Designing a minibinder against a MoaD/ThiS family protein

The target is a MoaD/ThiS family protein from Chloroflexota, possibly a single domain of it.

Target sequence: MKVSVEFYGQSRIISGTASIDLEIFEEPEISSNVLCRYLVEKLPALLDTVISCDTDMVLPSYMCNLNGYSFVGQNFKVSNGDTVLVIPSQSGG

Starting design: LEEMARELIRLYNEVKRQAPPGMLDSSLANVWRLYDMYRAESSPDMKRMYLEIGIKAAQKLLKMLQ

Predicted structure:
């Protein structure tokens, strides 16, 4: 399956890219934990800055959105053709 | 930013007008949430971010209706 990940806010700077495309052959659907492992493997700078090494989940300072029109929590599933947006969860004032 | 906000509202309304009743209701609600987040945000960069995401999402929804 093919999944795109778009980085917004500080995660774009940390990752060094606005987006990354992933090709995953194991399943038609993967968990957010599996996605996070692929992301850290491809973009090591995300470890403990955007993605927790302890939980394989996006840190609470970010929120995830599927395709721009479906807000999800830190635990979600992704399918072929999905775009996962990593968005700062708040400005902090 | 004001121009982008007007574009998002225009696209939102266009999707709402074109979509059959009940279709895309939750997707439209999520797009409107991005507009609400833009309104609540004080940082210009973050405001722009929310609007960019919302505009792209509304455009994707319009494409689905074609």
């Amino acid at each position: 399956m093919k999944v795109s990940v778009e980085f917004y806010g500080q995660s774009r700077i940390i990752s060094g890219t606005a987006s990354i495309d992933l090709e995953i052959f194991e399943e038609p659907e993967i968990s957010s934990n599996v996605l996070c492992r692929y992301l850290v493997e491809k973009l090591p700078a995300l470890l403990d800055t955007v993605i927790s090494c302890d939980t394989d989940m996006v840190l609470p300072s970010y929120m995830c959105n599927l395709n721009g029109y479906s807000f999800v929590g830190q635990n979600f599933k992704v399918s072929n053709g999905d775009t996962v947006l990593v968005i700062p969860s708040q400005s902090g004032g | 930013l004001e121009e982008m906000a007007r574009e998002l509202i225009r696209l939102y309304n266009e999707v709402k007008r074109q979509a059959p009743p009940g279709m895309l209701d939750s997707s439209l609600a999520n797009v409107w949430r991005l507009y609400d987040m833009y309104r609540a945000e004080s940082s210009p960069d973050m405001k722009r971010m929310y609007l960019e995401i919302g505009i792209k999402a509304a455009q994707k929804l319009l494409k689905m209706l074609q």

The 66-residue binder meets the target with two helices. On helix 2, S27, N30, R33, L34 and M37 gather around target Y69 and F71. On helix 3, M49 and I53 lie against target Y8 and I87, K56 pairs with target E6, and A57 and L61 reach target Y69. All structures and binding outcomes here are computed, not measured. Each mutant is made from, and compared with, the current lead, initially this design.

Mutant 1. Problem: L34 rests on target F71, while K56 forms a salt bridge with target E6 and a hydrogen bond to Y8. After L34N/K56E, is the binder predicted to bind more or less avidly? Solution: Less avidly, it seems, and the lead stays. No reliable pose emerges. Glutamate may repel target E6, and asparagine offers F71 little nonpolar surface.

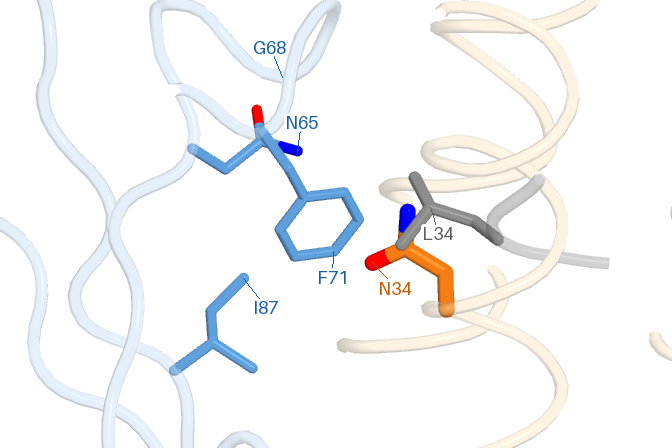
L34N near target N65, F71 and I87, with the old side chain gray, the new one orange and target residues blue. Throughout, dashed lines are the polar contacts of just the one model drawn; the text goes by what most predictions agree on, which may be fewer bonds.

Mutant 2. Problem: K60 only grazes target N67, Y69 and T83. Does K60L push the predicted affinity up or down? Solution: Up, making this the current lead. L60 nestles against target N67, G68 and T83, where a compact nonpolar side chain probably fits better than a long charged one. The binder shifts: L24 reaches target Y69, S27 hydrogen-bonds to that residue's backbone, and E52 pairs with target R12, while N30 and R33 give up some contacts.

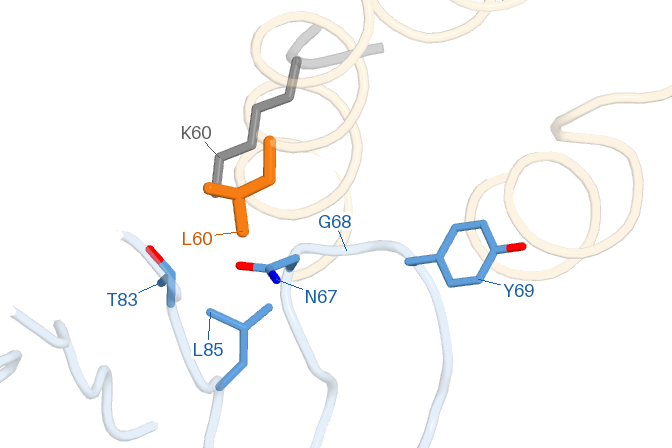
K60L with target N67, G68, Y69, T83 and L85.

Mutant 3. Problem: S27 touches target Y69 and bonds to its backbone, and N30 leans on target F71. How would S27P/N30G change the modelled engagement? Solution: It leaves engagement about the same, and the lead stays. P27 still touches Y69, without the hydrogen bond, and G30 makes no lasting contact. The lost interactions appear dispensable here.

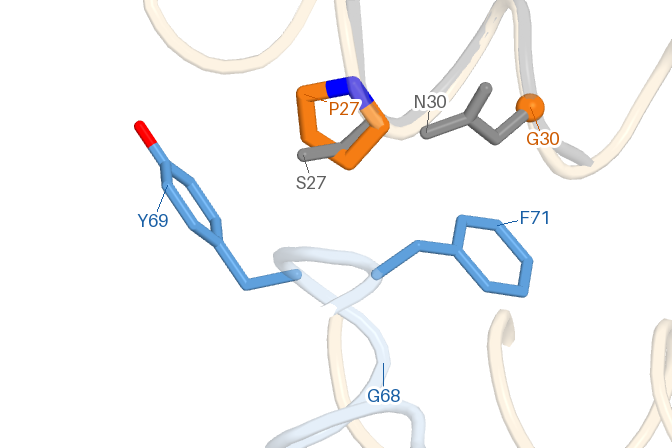
S27P/N30G with target G68, Y69 and F71.

Mutant 4. Problem: M49 lies against target Y8 and P88, and M64 brushes target Y69. Does M49Y/M64L affect predicted binding? Solution: It seems to: binding weakens sharply, so both mutations are dropped. The binder cannot be placed with confidence. A rigid ring may not fit where methionine bends, though M64L could share the blame.

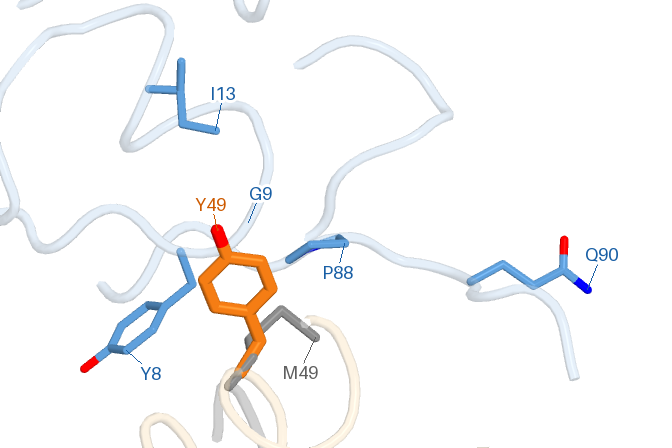
M49Y with target Y8, G9, P88 and Q90.

Mutant 5. Problem: K63 makes only glancing contact with target G81. Would K63Q be expected to strengthen the grip? Solution: No, predicted binding stays roughly where it was, as does the lead. Q63 has no consistent partner, suggesting a peripheral position where charge matters little.

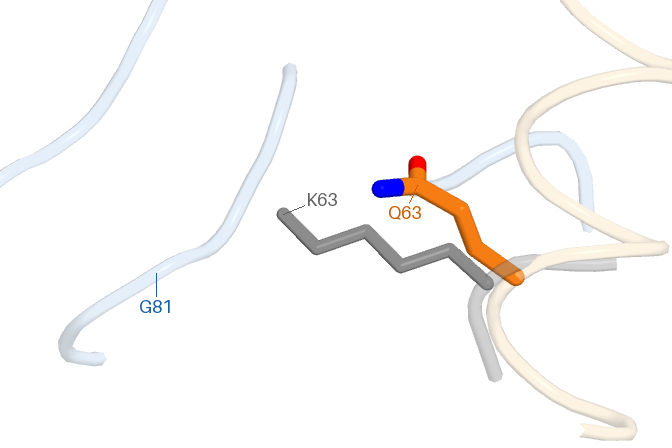
K63Q beside target G81.

Mutant 6. Problem: A57 skims target G68 and L85, and L61 sits against G68. After A57K/L61F, does the modelled binder bind more or less avidly? Solution: Far less avidly, it seems, and the lead is kept. The pose becomes uncertain. Lysine may bury an unpaired charge, and phenylalanine may crowd the target loop around G68.

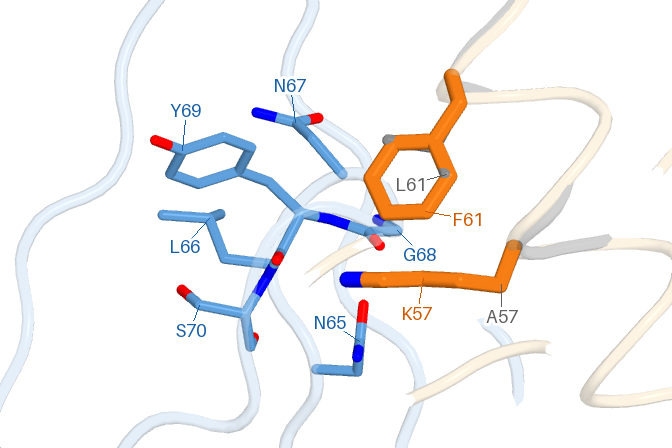
A57K/L61F, laid onto the earlier design's pose, with target N65, N67, G68 and Y69.

Mutant 7. Problem: M49 contacts target Y8 and P88. Would M49S move the predicted affinity up or down? Solution: Down, so methionine stays. S49 loses both contacts and merely grazes target G9. Serine is probably too short and polar to cover these rings.

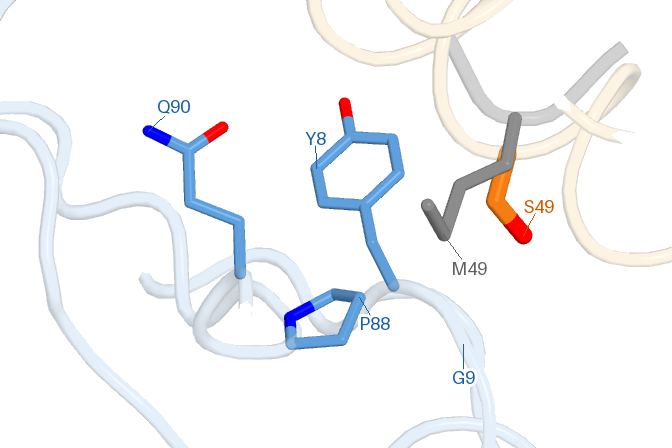
M49S with target Y8, G9, P88 and Q90.

Mutant 8. Problem: In the current lead, L34 has no stable contact, while K56 lies along target E6 and L85 and pairs with E6. How would L34Y/K56R change the computed engagement? Solution: It strengthens engagement, and both mutations carry forward. Y34 reaches target F71, R56 retains the lysine's contacts and salt bridge, and L60 now touches target L85. The added aromatic packing is a plausible cause, but neither mutation is tested alone.

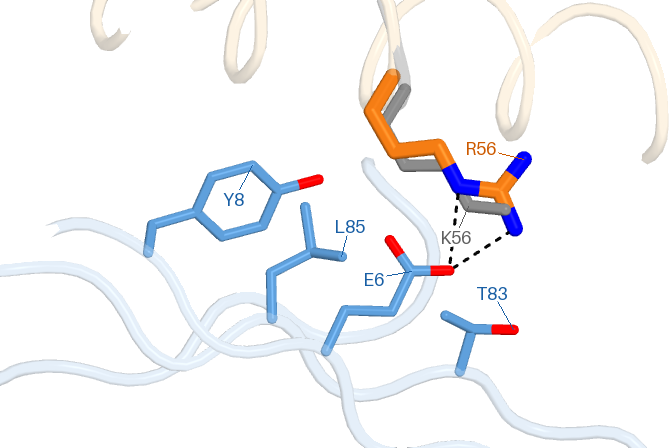
K56R with target E6, Y8, T83 and L85.

Mutant 9. Problem: M37 rests on target Q90, and L61 on target G68 and Y69. Does M37T/L61Y alter predicted binding? Solution: It seems to: binding weakens, and the lead stands. T37 scarcely reaches Q90, and Y61 keeps Y69 but loses G68, although M64 picks up target N67. Threonine may be too short, and tyrosine too bulky to settle against the loop.

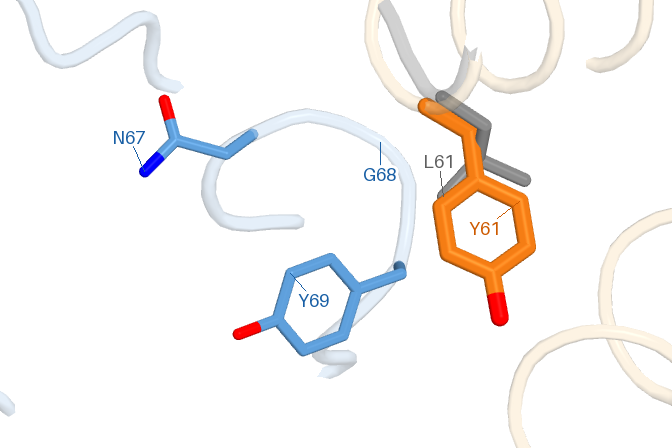
L61Y with target N67, G68 and Y69.

Mutant 10. Problem: N30 touches target F71, and L60 fits among target N67, G68, T83 and L85. Would N30G/L60K strengthen the modelled grip? Solution: No, it weakens the grip greatly, and the lead is unchanged. G30 hardly meets the target, while K60 trades the leucine's packing for contact with target Y69 and a hydrogen bond to the N67 backbone. The pose shifts, giving Y34 new hydrogen bonds but breaking the salt bridge from E52 to target R12. Mutants 2 and 3 point to the lost leucine as the likelier cause.

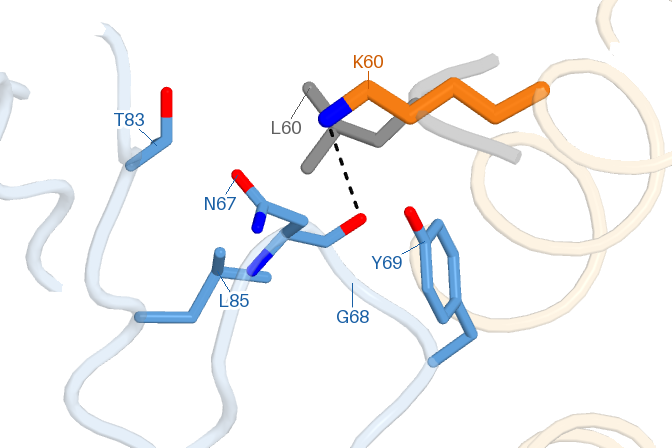
L60K with target N67, G68, Y69, T83 and L85.

Mutant 11. Problem: L24 sits on target Y69, and N30 on target F71. After L24M/N30F, is binding predicted to be more or less avid? Solution: Apparently neither, so the lead stays. M24 keeps Y69, F30 meets target S70, and M64 gains target N67. These gains may be offset by Y34 leaving F71 and S27 losing its hydrogen bond.

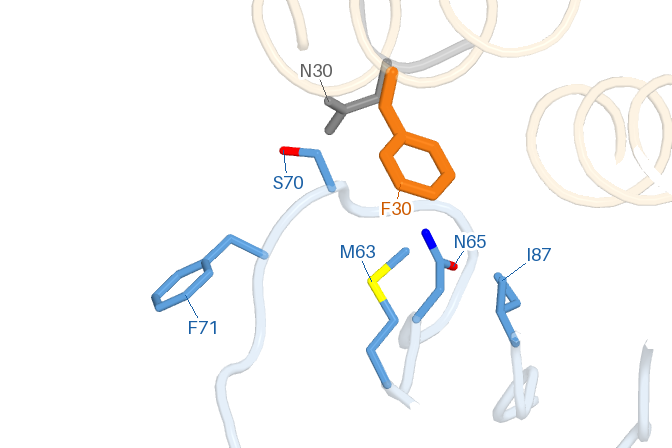
N30F with target M63, N65, S70 and F71.

Mutant 12. Problem: R56 pairs with target E6 and lies on L85, while A57 just brushes target G68. Does R56N/A57R send the computed affinity up or down? Solution: Steeply down, and neither mutation is kept. No dependable pose is found. Asparagine cannot form the salt bridge, and arginine at 57 may bury a charge, as suspected for lysine.

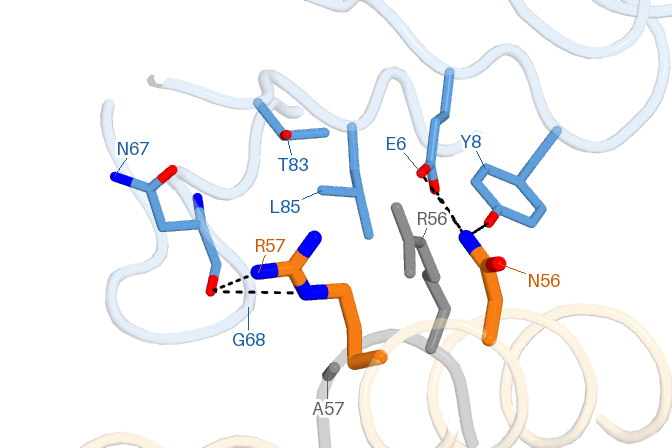
R56N/A57R with target E6, Y8, G68 and L85.

Mutant 13. Problem: E52 touches target Y8 and pairs with R12, and L61 contacts target G68 and Y69. How would E52I/L61F change the predicted engagement? Solution: It weakens engagement, leaving the lead in place. I52 loses the salt bridge and only skims Y8, while F61, like tyrosine earlier, holds Y69 but not G68. Either loss could outweigh the new contacts made by N30, R33 and Y34, and M37 also leaves target Q90.

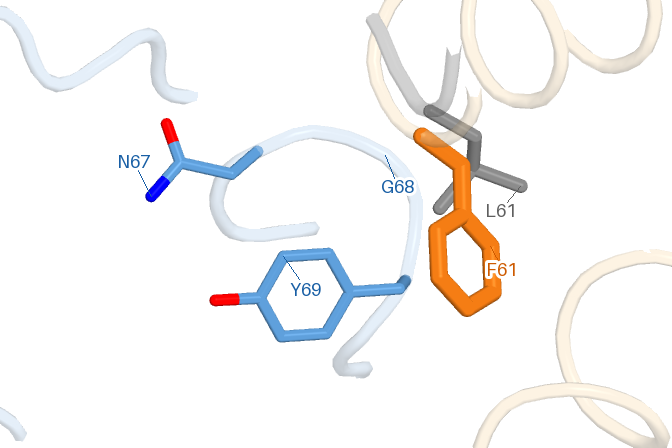
L61F with target N67, G68 and Y69.

Mutant 14. Problem: R56 engages target E6 and L85, next to L60 on target N67, G68, T83 and L85. Does R56L/L60K affect modelled binding? Solution: It seems to: binding weakens severely, and the lead holds. The binder's placement is doubtful. Swapping the charged and nonpolar positions probably sacrifices both the salt bridge and the leucine's fit.

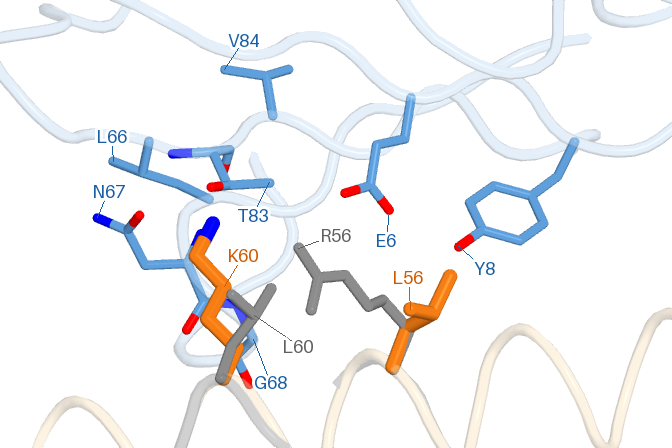
R56L/L60K, laid onto the earlier design's pose, with target E6, N67, G68 and T83.

Mutant 15. Problem: M37 lies on target Q90, and A57 makes slight contact with target G68. Would M37F/A57M strengthen the predicted grip? Solution: Yes, by a large margin, and this becomes the current lead. F37 keeps Q90, which Y50 now also touches, and M57 stretches across target N65, G68 and F71. Methionine plausibly fills space that alanine left empty, without the charge of lysine or arginine, although its share cannot be separated from that of F37.

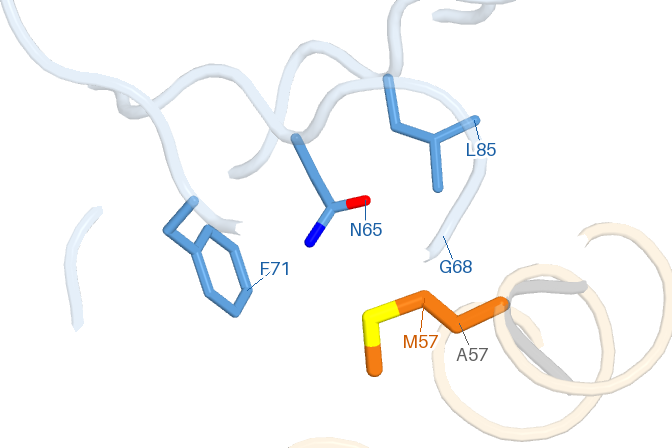
A57M with target N65, G68, F71 and L85.

Mutant 16. Problem: S27 sits against target Y69 and hydrogen-bonds to its backbone. After S27M, does the modelled binder bind more or less avidly? Solution: Much less avidly, it seems, so serine stays. M27 touches Y69 without the hydrogen bond, L24 loses Y69, and Y50 loses target Q90. Since mutant 3 tolerated proline, which also lacks that bond, methionine's bulk is the likelier problem.

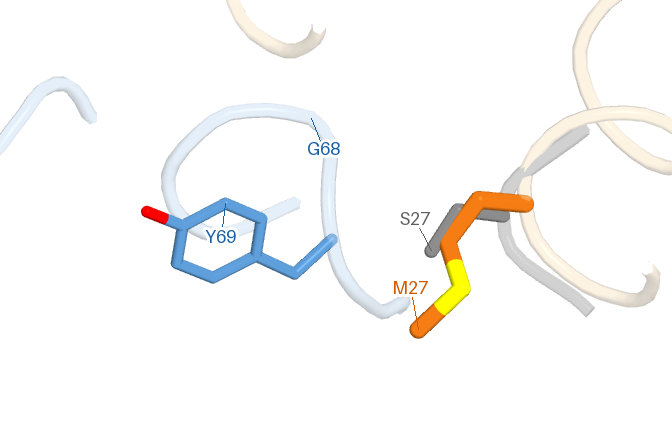
S27M with target G68 and Y69.

The best design overall is mutant 15, which carries L34Y/M37F/K56R/A57M/K60L. It is predicted to bind far better than the starting design, with a confidently modelled interface.

Final design: LEEMARELIRLYNEVKRQAPPGMLDSSLANVWRYYDFYRAESSPDMKRMYLEIGIRMAQLLLKMLQ

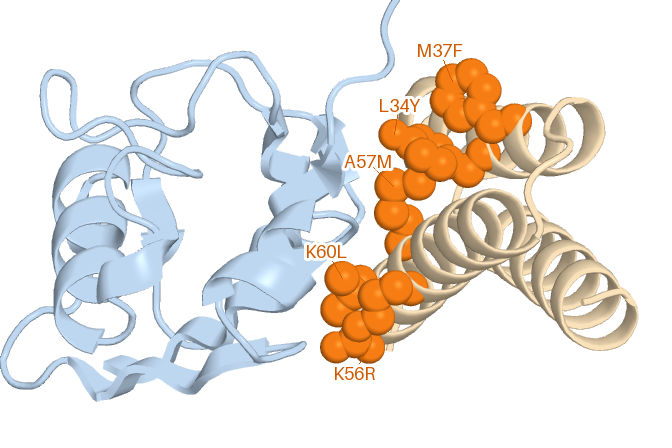
The whole final complex, with the target pale blue, the binder pale orange and side chains that differ from the start as orange spheres.

The predictions favor a nonpolar strip along binder helix 3. Leucine at 60 fits among target N67, G68, T83 and L85, and methionine at 57 spans target N65, G68 and F71. M49 covers target P88, I53 meets target Y8 and I87, and leucine suits 61 beside target G68 and Y69. Two charge pairs accompany this strip: a positive residue at 56 for target E6, and glutamate at 52 for target R12.

On helix 2, they favor a compact residue at 27 against target Y69, with aromatics at 34 and 37 for target F71 and Q90, though both aromatics arrive alongside other mutations. Positions 24, 30 and 63 appear more forgiving.

The clearest things to avoid are lysine at 60, serine at 49 and methionine at 27. Paired mutations also warn, less directly, against a positive charge at 57, rings at 49 or 61, and losing either salt bridge.